# A minibinder against a RimI-like enzyme from Paenibacillus

A phenylalanine in a loop marks one end of the binding site on this target, the ribosomal protein S18 acetylase RimI-like enzyme from Paenibacillus. Beside it runs a helix rich in charged side chains. All structures and outcomes here are computed rather than measured, so every statement about binding is a prediction.

Target sequence: MEREIIQVTHDNKDLHELIRKLDEDLAERYSNPDDVFTVDFSDPKVKDMIFMVAYLGGTPVGCGAIRPLDEESAELKRFYVDPGFRRQGIAGAVLSALEDQAVAMNRRIMRLEAGAPQPEALRFYASKGYYEIDRFGEYTDCESSLCYEKVL

Starting binder, 66 residues: SPLTAAEYLELGLRRAREEARRRGFSEEQLEHAVRLVRFLFRSPFVNSPEEYNFRLQIALRIAGKQ

Predicted structure:
């Protein structure tokens, strides 16, 4: 089956379907949904983001986005792979594609947040060379948030 | 004209409380359902009756498991 990872617009229906699955998973994991940080699609800064969807044989199986943080860094957002398609290298491929887009935007650092209720995500990012940093931006006062970065 | 995102949220909050009571949820489960509606309805925005119904049922399912 052919794997494709393509950039999509923020209103793409496959992207939204995957984001809904991500939010359902997070709702199951967090006792307080206020500790979950999302993307506000009404924010005009959404136009500065890059969204990608991974397809396997035409089926949308994963997604993610990046947004600029400052001149040196970008942030990974909305990263998700359908559990039925995990262990096939899709998560690594989507992350690598988003890292390449950050480099294309002249950002040399990728940052991210994942909460303590997401231990699989934290292990995955560590396996890809991400190391823990102090909380940044909107995560500063969120006790469940763990923040990471990687030099690309 | 279709409902706005704010109108869907208001409706979802009301319906979650009504359905939680009908289903015999505890007060804790009812409050959890309300928090889940606020979360699940905010991004991407609810913009159709189909999305409204789907997200409301997810909120009620998760809260009812507690």
């Amino acid at each position: 089956m052919e794997r494709e990872i393509i950039q999509v617009t923020h209103d793409n229906k496959d992207l939204h379907e995957l984001i809904r699955k991500l939010d359902e998973d997070l709702a199951e994991r967090y006792s307080n949904p206020d500790d979950v940080f999302t993307v506000d699609f009404s924010d005009p800064k959404v136009k500065d983001m890059i969204f990608m969807v991974a397809y396997l044989g035409g089926t949308p199986v994963g997604c993610g986005a990046i947004r600029p943080l400052d001149e040196e860094s970008a942030e990974l957002k909305r990263f998700y792979v359908d559990p039925g398609f995990r262990r096939q290298g899709i998560a690594g491929a989507v992350l690598s594609a988003l890292e390449d887009q950050a480099v294309a935007m002249n950002r040399r650092i990728m940052r991210l947040e994942a909460g303590a209720p997401q231990p699989e995500a934290l292990r995955f990012y560590a396996s890809k060379g991400y190391y823990e940093i102090d909380r940044f931006g909107e995560y500063t006062d969120c006790e469940s948030s763990l923040c990471y970065e990687k030099v690309l | 004209s279709p409902l706005t995102a704010a109108e869907y949220l208001e409706l979802g909050l009301r319906r979650a409380r009504e359905e939680a009571r009908r289903r015999g949820f505890s007060e804790e489960q009812l409050e959890h359902a309300v928090r889940l509606v606020r979360f699940l309805f905010r991004s991407p925005f609810v913009n159709s009756p189909e999305e409204y119904n789907f997200r409301l049922q997810i909120a009620l399912r998760i809260a009812g498991k507690q």

At the start, the binder's second helix lies against target Asp23, Ala27, Pro33 and Val36, the following loop meets target His16 and Phe41, and the third helix faces target Arg20, Glu24 and Glu28. Each trial makes one or more replacements in the incumbent, the best binder so far, and is compared with it.

## The binder's loop and the start of its third helix

Trial 1 puts serine in place of Pro44, and the predicted bond with the target is stronger than in the starting design. The loop proline rests against target His16 and Phe41, whereas serine hydrogen-bonds to His16. Binder Ser43 also gains a hydrogen bond to target Asp23, and binder His32 and Leu36 reach target Pro33. A less constrained loop may let the second helix settle. Ser44 is kept.

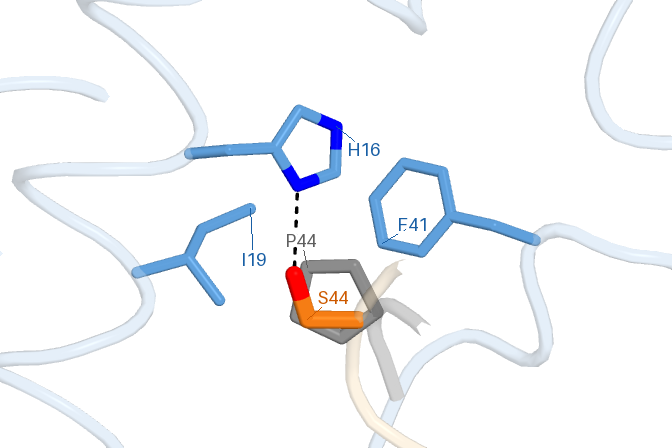
Serine in place of Pro44 near target His16, Ile19 and Phe41, with the old side chain gray, the new one orange and target residues blue. Throughout, dashed lines are the polar contacts of just the one model drawn; the discussion ignores those that don't recur across predictions.

In trial 2, isoleucine in place of Phe54 improves predicted binding. Both side chains lie against target Arg20 from the third helix, but now binder Ile58 touches that arginine too. The smaller residue plausibly allows a closer fit along the arginine's hydrocarbon stem. Ile54 joins the incumbent.

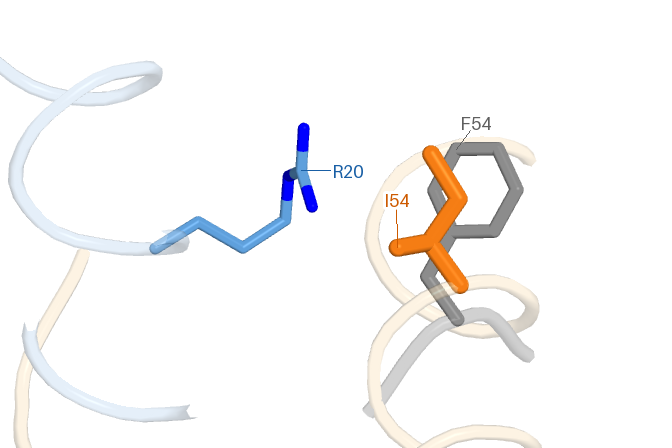
Isoleucine in place of Phe54, beside target Arg20.

With leucine in place of Phe45, the trial 3 variant performs on par with the incumbent in the model. Leucine covers the same target residues, His10, Asp11, His16 and Phe41, suggesting that this loop position needs no aromatic ring. The incumbent is unchanged.

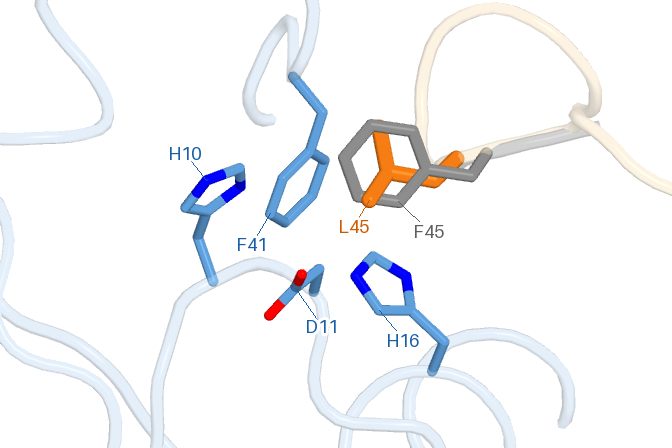
Leucine in place of Phe45, with target His10, Asp11, His16 and Phe41.

## The helical faces

Trial 4 has lysine in place of Arg35, and the computed bond is as strong as the incumbent's. Lysine preserves the second helix's contact with target Pro33 and adds a salt bridge to Asp34, while binder Ile58 leaves target Arg20. Gain and loss may cancel, and the replacement is not adopted.

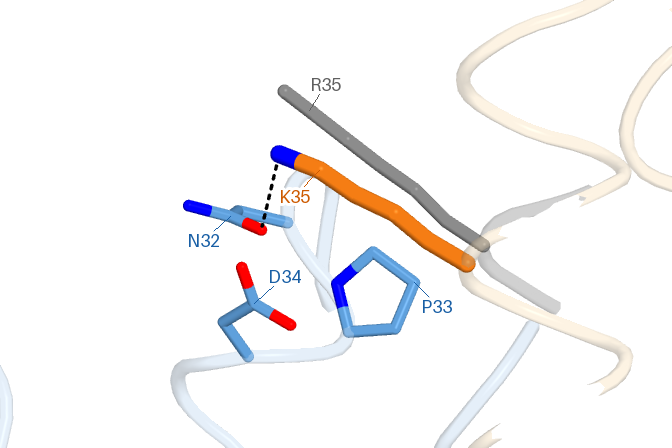
Lysine in place of Arg35, near target Asn32, Pro33 and Asp34.

In trial 5, glutamate in place of Arg15 has no effect on predicted binding. Neither residue makes steady contact with the target from the first helix, which probably explains why reversing the charge is tolerated. Arg15 stays.

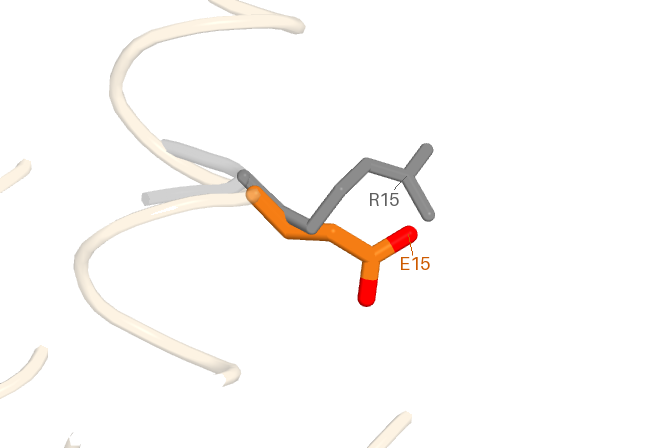
Glutamate in place of Arg15, with no target residue close enough to draw.

Given tryptophan in place of Ser43, the trial 6 variant is predicted to perform worse than the incumbent. Serine, at the end of the second helix, touches target Thr38 and hydrogen-bonds to Asp23. Tryptophan spreads over target Thr38, Val39 and Asp40 but lacks that bond, and binder Arg35 loses target Pro33. The large ring may shift the helix, so its broader contact brings no benefit. Ser43 is retained.

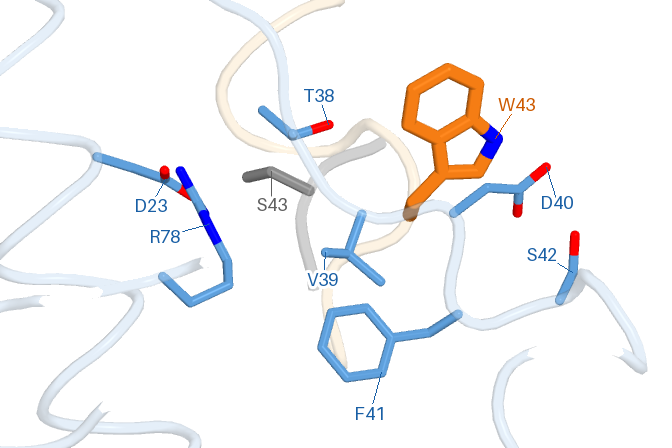
Tryptophan in place of Ser43, with target residues including Asp23, Thr38, Val39 and Asp40.

Trial 7 places histidine instead of Arg55 in the third helix, and the modelled bond matches the incumbent's. Either residue leans on target Arg20, and the hydrogen bond that binder Ser43 gains to target Arg78 brings no evident advantage. Arg55 remains.

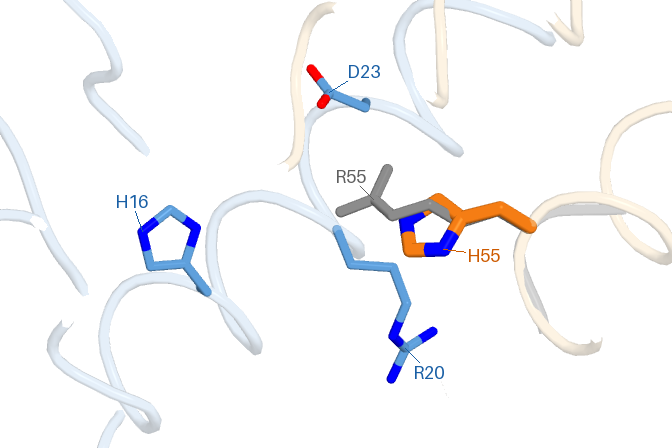
Histidine in place of Arg55, near target His16, Arg20 and Asp23.

In trial 8, asparagine in place of His32 weakens predicted binding. The histidine, in the second helix, only grazes target Ser31 and Pro33, and asparagine makes no steady contact. So small a difference does not fully explain the result, although asparagine's lower helix propensity could contribute. His32 stays.

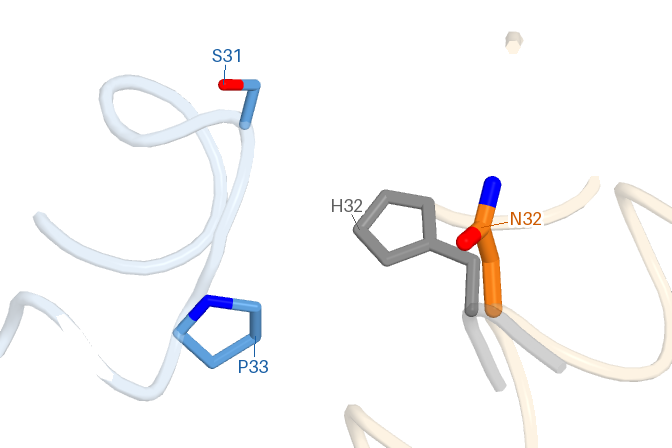
Asparagine in place of His32, near target Ser31 and Pro33.

Trial 9 combines valine in place of His32, isoleucine in place of Leu36, histidine in place of Ser43 and leucine in place of Lys65. The variant performs far worse than the incumbent in the model and has no reliable placement on the target. The original residues supply Leu36's contact with target Ala27 and Pro33, Ser43's hydrogen bond to target Asp23, and Lys65's salt bridge from the third helix to target Glu28. The loss cannot be assigned to one replacement, and none is kept.

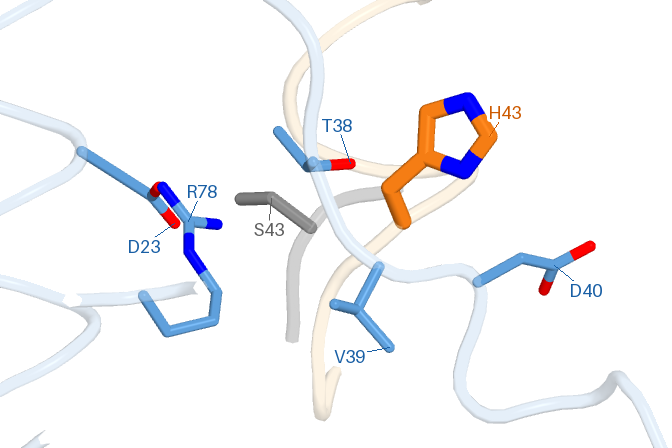
Histidine in place of Ser43, with target Asp23, Thr38, Val39, Asp40 and Arg78.

Trial 10 has lysine in place of Leu36, glycine in place of Arg42 and leucine in place of Lys65. Its predicted bond is far weaker than the incumbent's, again without a dependable docked structure. Lysine brings charge to the nonpolar patch at target Ala27 and Pro33, and leucine cannot pair with target Glu28. Arg42 only brushes the target's loop, but glycine may loosen the second helix. Any of these could matter, and all are discarded.

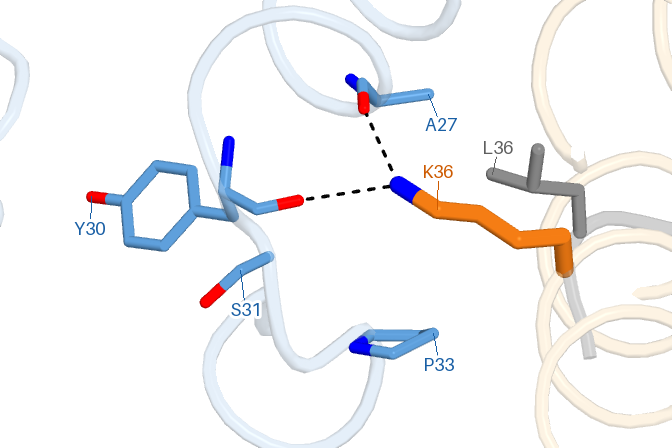
Lysine in place of Leu36, near target Ala27, Tyr30, Ser31 and Pro33.

## Around the junction of second helix and loop

In trial 11, lysine in place of Arg35, isoleucine in place of Arg42, proline in place of Ser44 and leucine in place of Phe45 together improve predicted binding. Ile42 lies against target Asp40 and forms a backbone-to-backbone hydrogen bond with target Phe41, a closer engagement than arginine's. Lys35 pairs with target Asp34. Pro44 trades the hydrogen bond to target His16 for packing on His16, Ile19 and Phe41, while Leu45 shifts to target Phe41 and Ser42.

Lys35 and Leu45 are each neutral alone, and serine beats proline in trial 1. That makes Ile42 a plausible contributor, but no variant isolates it. All four replacements carry forward.

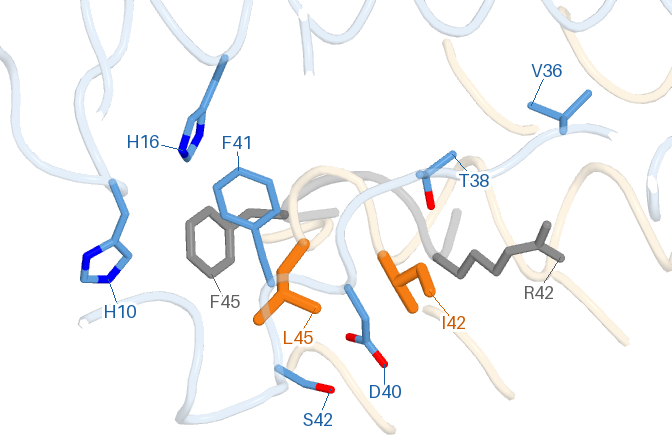
Leucine in place of Phe45 and isoleucine in place of Arg42, with target residues including Thr38, Asp40, Phe41 and Ser42.

Trial 12 introduces glutamate in place of Arg15, serine in place of Pro44 and alanine in place of Gln57, and the variant is predicted to outperform the incumbent. Ser44 restores the hydrogen bond to target His16. Along the second helix, binder Lys35, Leu36 and Phe39 gain contacts with target Asn32, Ala27 and Leu26 respectively, although binder Ser43 gives up side-chain hydrogen bonds to target Asp23 and Arg78. Positions 15 and 57 make no steady target contact before or after. The result agrees with trial 1, but an indirect contribution from those positions cannot be excluded. All three are kept.

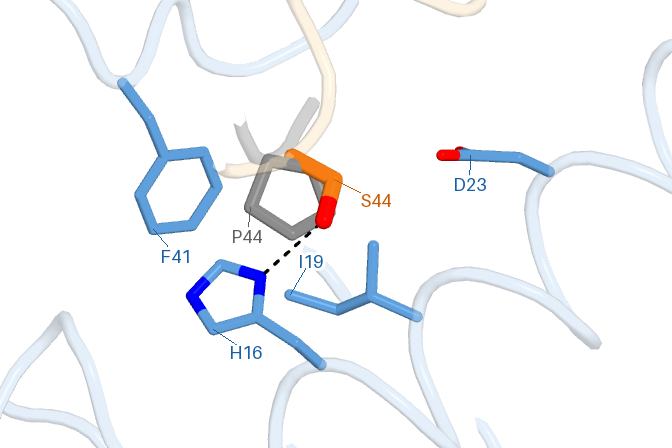
Serine in place of Pro44, with target His16, Ile19, Asp23 and Phe41.

## The target's central helix and its flanking loops

With leucine in place of Ile62 in trial 13, the computed bond is far weaker than the incumbent's. Both isomers reach target Ala27 and Glu28 from the third helix, so the visible losses lie elsewhere. Binder Phe39 leaves target Ala27, Arg61 loses its salt bridge to target Glu28, and Ser43 loses its backbone hydrogen bond to target Arg78. Isoleucine's branching close to the backbone may help position both helices. Ile62 stays.

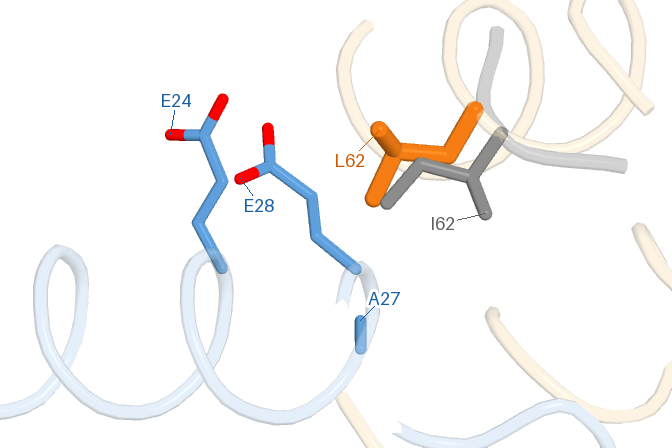
Leucine in place of Ile62, beside target Glu24, Ala27 and Glu28.

In trial 14, tyrosine in place of Leu40, lysine in place of Leu45 and alanine in place of Ile54 sharply weaken predicted binding, leaving no trustworthy complex. The set adds bulk where the second helix meets target Asp23, puts charge beside target Phe41 and shortens the side chain against target Arg20. These effects cannot be separated, and the incumbent stands.

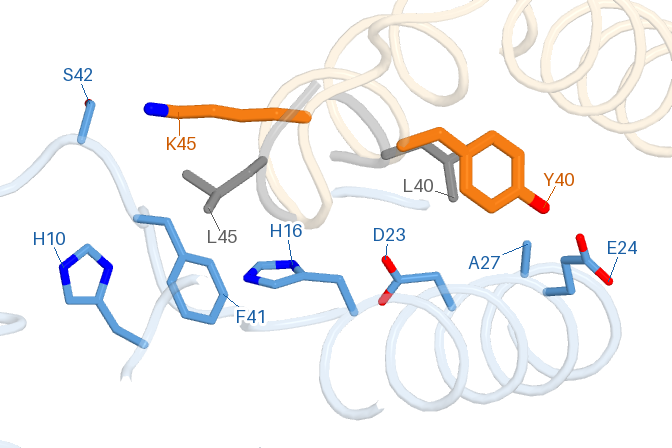
Lysine in place of Leu45 and tyrosine in place of Leu40, with target residues including His16, Asp23 and Phe41.

The trial 15 variant, with isoleucine in place of Leu36, performs worse than the incumbent in the model. Leucine spans target Ala27 and Pro33, but isoleucine touches only Pro33. Hydrogen bonds from binder Lys35 to target Asn32 and from binder Ser43 to target Thr38 disappear, and new ones to target Asp23 and His16 apparently do not compensate. Leucine's shape seems to bridge this patch better, and it is retained.

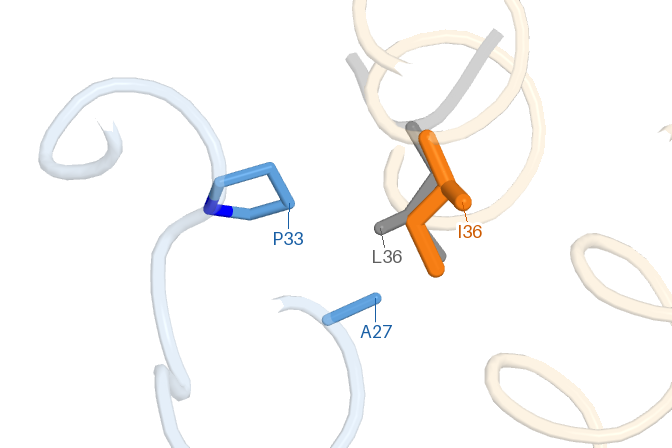
Isoleucine in place of Leu36, near target Ala27 and Pro33.

Trial 16 has leucine in place of Phe39, arginine in place of Ser43, phenylalanine in place of Leu45 and leucine in place of Ile62. The predicted bond is far weaker than the incumbent's. Leu39 loses target Asp23, Leu26 and Thr38 while gaining Pro33, Arg43 lacks serine's hydrogen bonds, and Phe45 misses target His10 and Asp11. Binder Glu51 also approaches the like-charged target Glu17. Leu62 keeps its direct contacts but is very costly alone in trial 13, so the share of the others is uncertain. None is adopted.

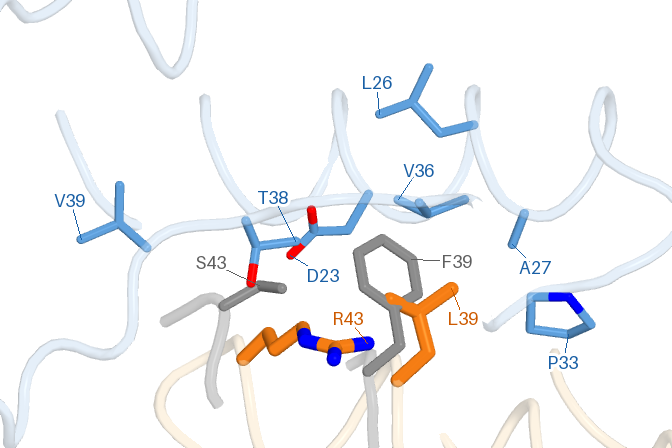
Arginine in place of Ser43 and leucine in place of Phe39, with target residues including Asp23, Leu26, Ala27 and Thr38.

In trial 17, serine in place of Phe39 greatly weakens predicted binding, and the binder finds no convincing position. The phenylalanine reaches from the second helix across target Asp23, Leu26, Ala27, Val36 and Thr38, between the target's helix and loop. A small polar side chain presumably leaves that largely nonpolar surface uncovered. Phe39 stays.

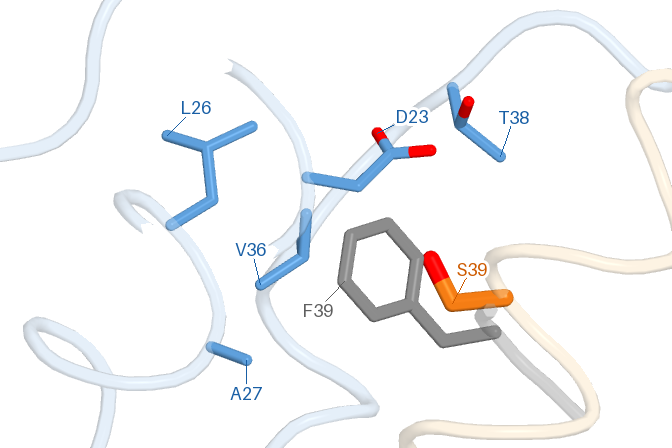
Serine in place of Phe39, laid onto the earlier design's pose near target Asp23, Leu26, Ala27, Val36 and Thr38.

With methionine in place of Arg61, the trial 18 variant is predicted to perform far worse than the incumbent, and its placement is uncertain. Arginine forms salt bridges from the third helix to target Glu24 and Glu28. Methionine is also long but carries no charge, which suggests that this acidic patch needs a positive partner. Arg61 is retained.

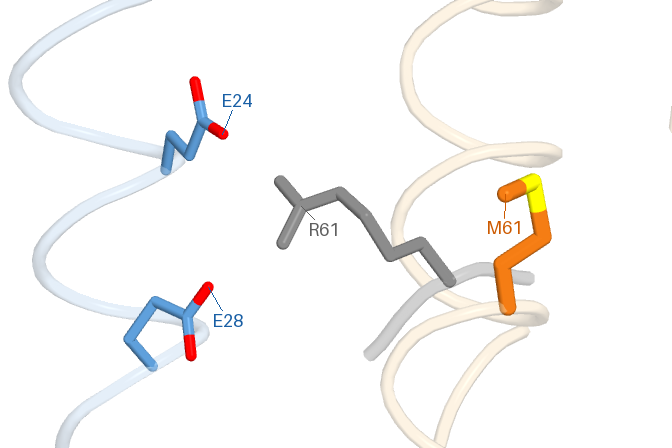
Methionine in place of Arg61, laid onto the earlier design's pose near target Glu24 and Glu28.

Trial 19 combines glutamate in place of Arg14, glycine in place of Ser43, phenylalanine in place of Ser44 and glycine in place of Leu45. The modelled bond is far weaker than the incumbent's. Phe44 packs against target His16, Ile19 and Phe41, but Gly43 only skims the target and Gly45 makes no steady contact. Position 14, in the first helix, stays off the interface. Also lost are binder Ile42's backbone bond to target Phe41 and the salt bridges from binder Arg55 to target Asp23 and from binder Arg61 to target Glu24. The glycines may make the junction too flexible, though no replacement is isolated. The set is discarded.

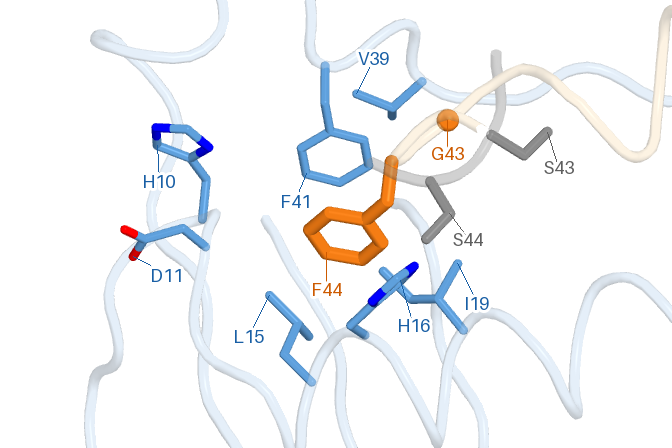
Glycine in place of Ser43 and phenylalanine in place of Ser44, with target residues including His16, Ile19, Val39 and Phe41.

## The whole interface

The best design comes from trial 12. It is predicted to bind far better than the start, with a confidently modelled interface, and differs from it at Glu15, Lys35, Ile42, Ser44, Leu45, Ile54 and Ala57.

Final binder: SPLTAAEYLELGLREAREEARRRGFSEEQLEHAVKLVRFLFISSLVNSPEEYNIRLAIALRIAGKQ

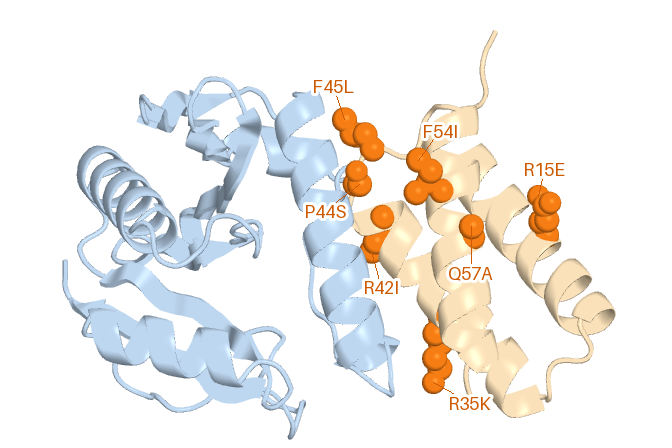
The final complex, with the target pale blue, the binder pale orange and side chains that differ from the start as orange spheres.

The predictions favor a closely fitted nonpolar center around target Ala27, formed by a large ring at binder position 39, leucine at 36 and isoleucine at 62. Beside it, they favor Arg61's positive charge facing target Glu24 and Glu28, with Lys65 also pairing with Glu28. Isoleucine is preferred to phenylalanine at 54, against target Arg20, and histidine to asparagine at 32, near target Pro33.

Toward target Phe41, the favored arrangement is small polar serines at binder positions 43 and 44, which hydrogen-bond to target Thr38 and His16, and a hydrophobic side chain at 45. Ile42 adds a backbone bond, though its support comes only from a combined trial.

The predictions argue against bulk at 43, a small polar residue at 39, loss of charge at 61, and exchanging leucine and isoleucine at 36 or 62, conservative as those replacements appear.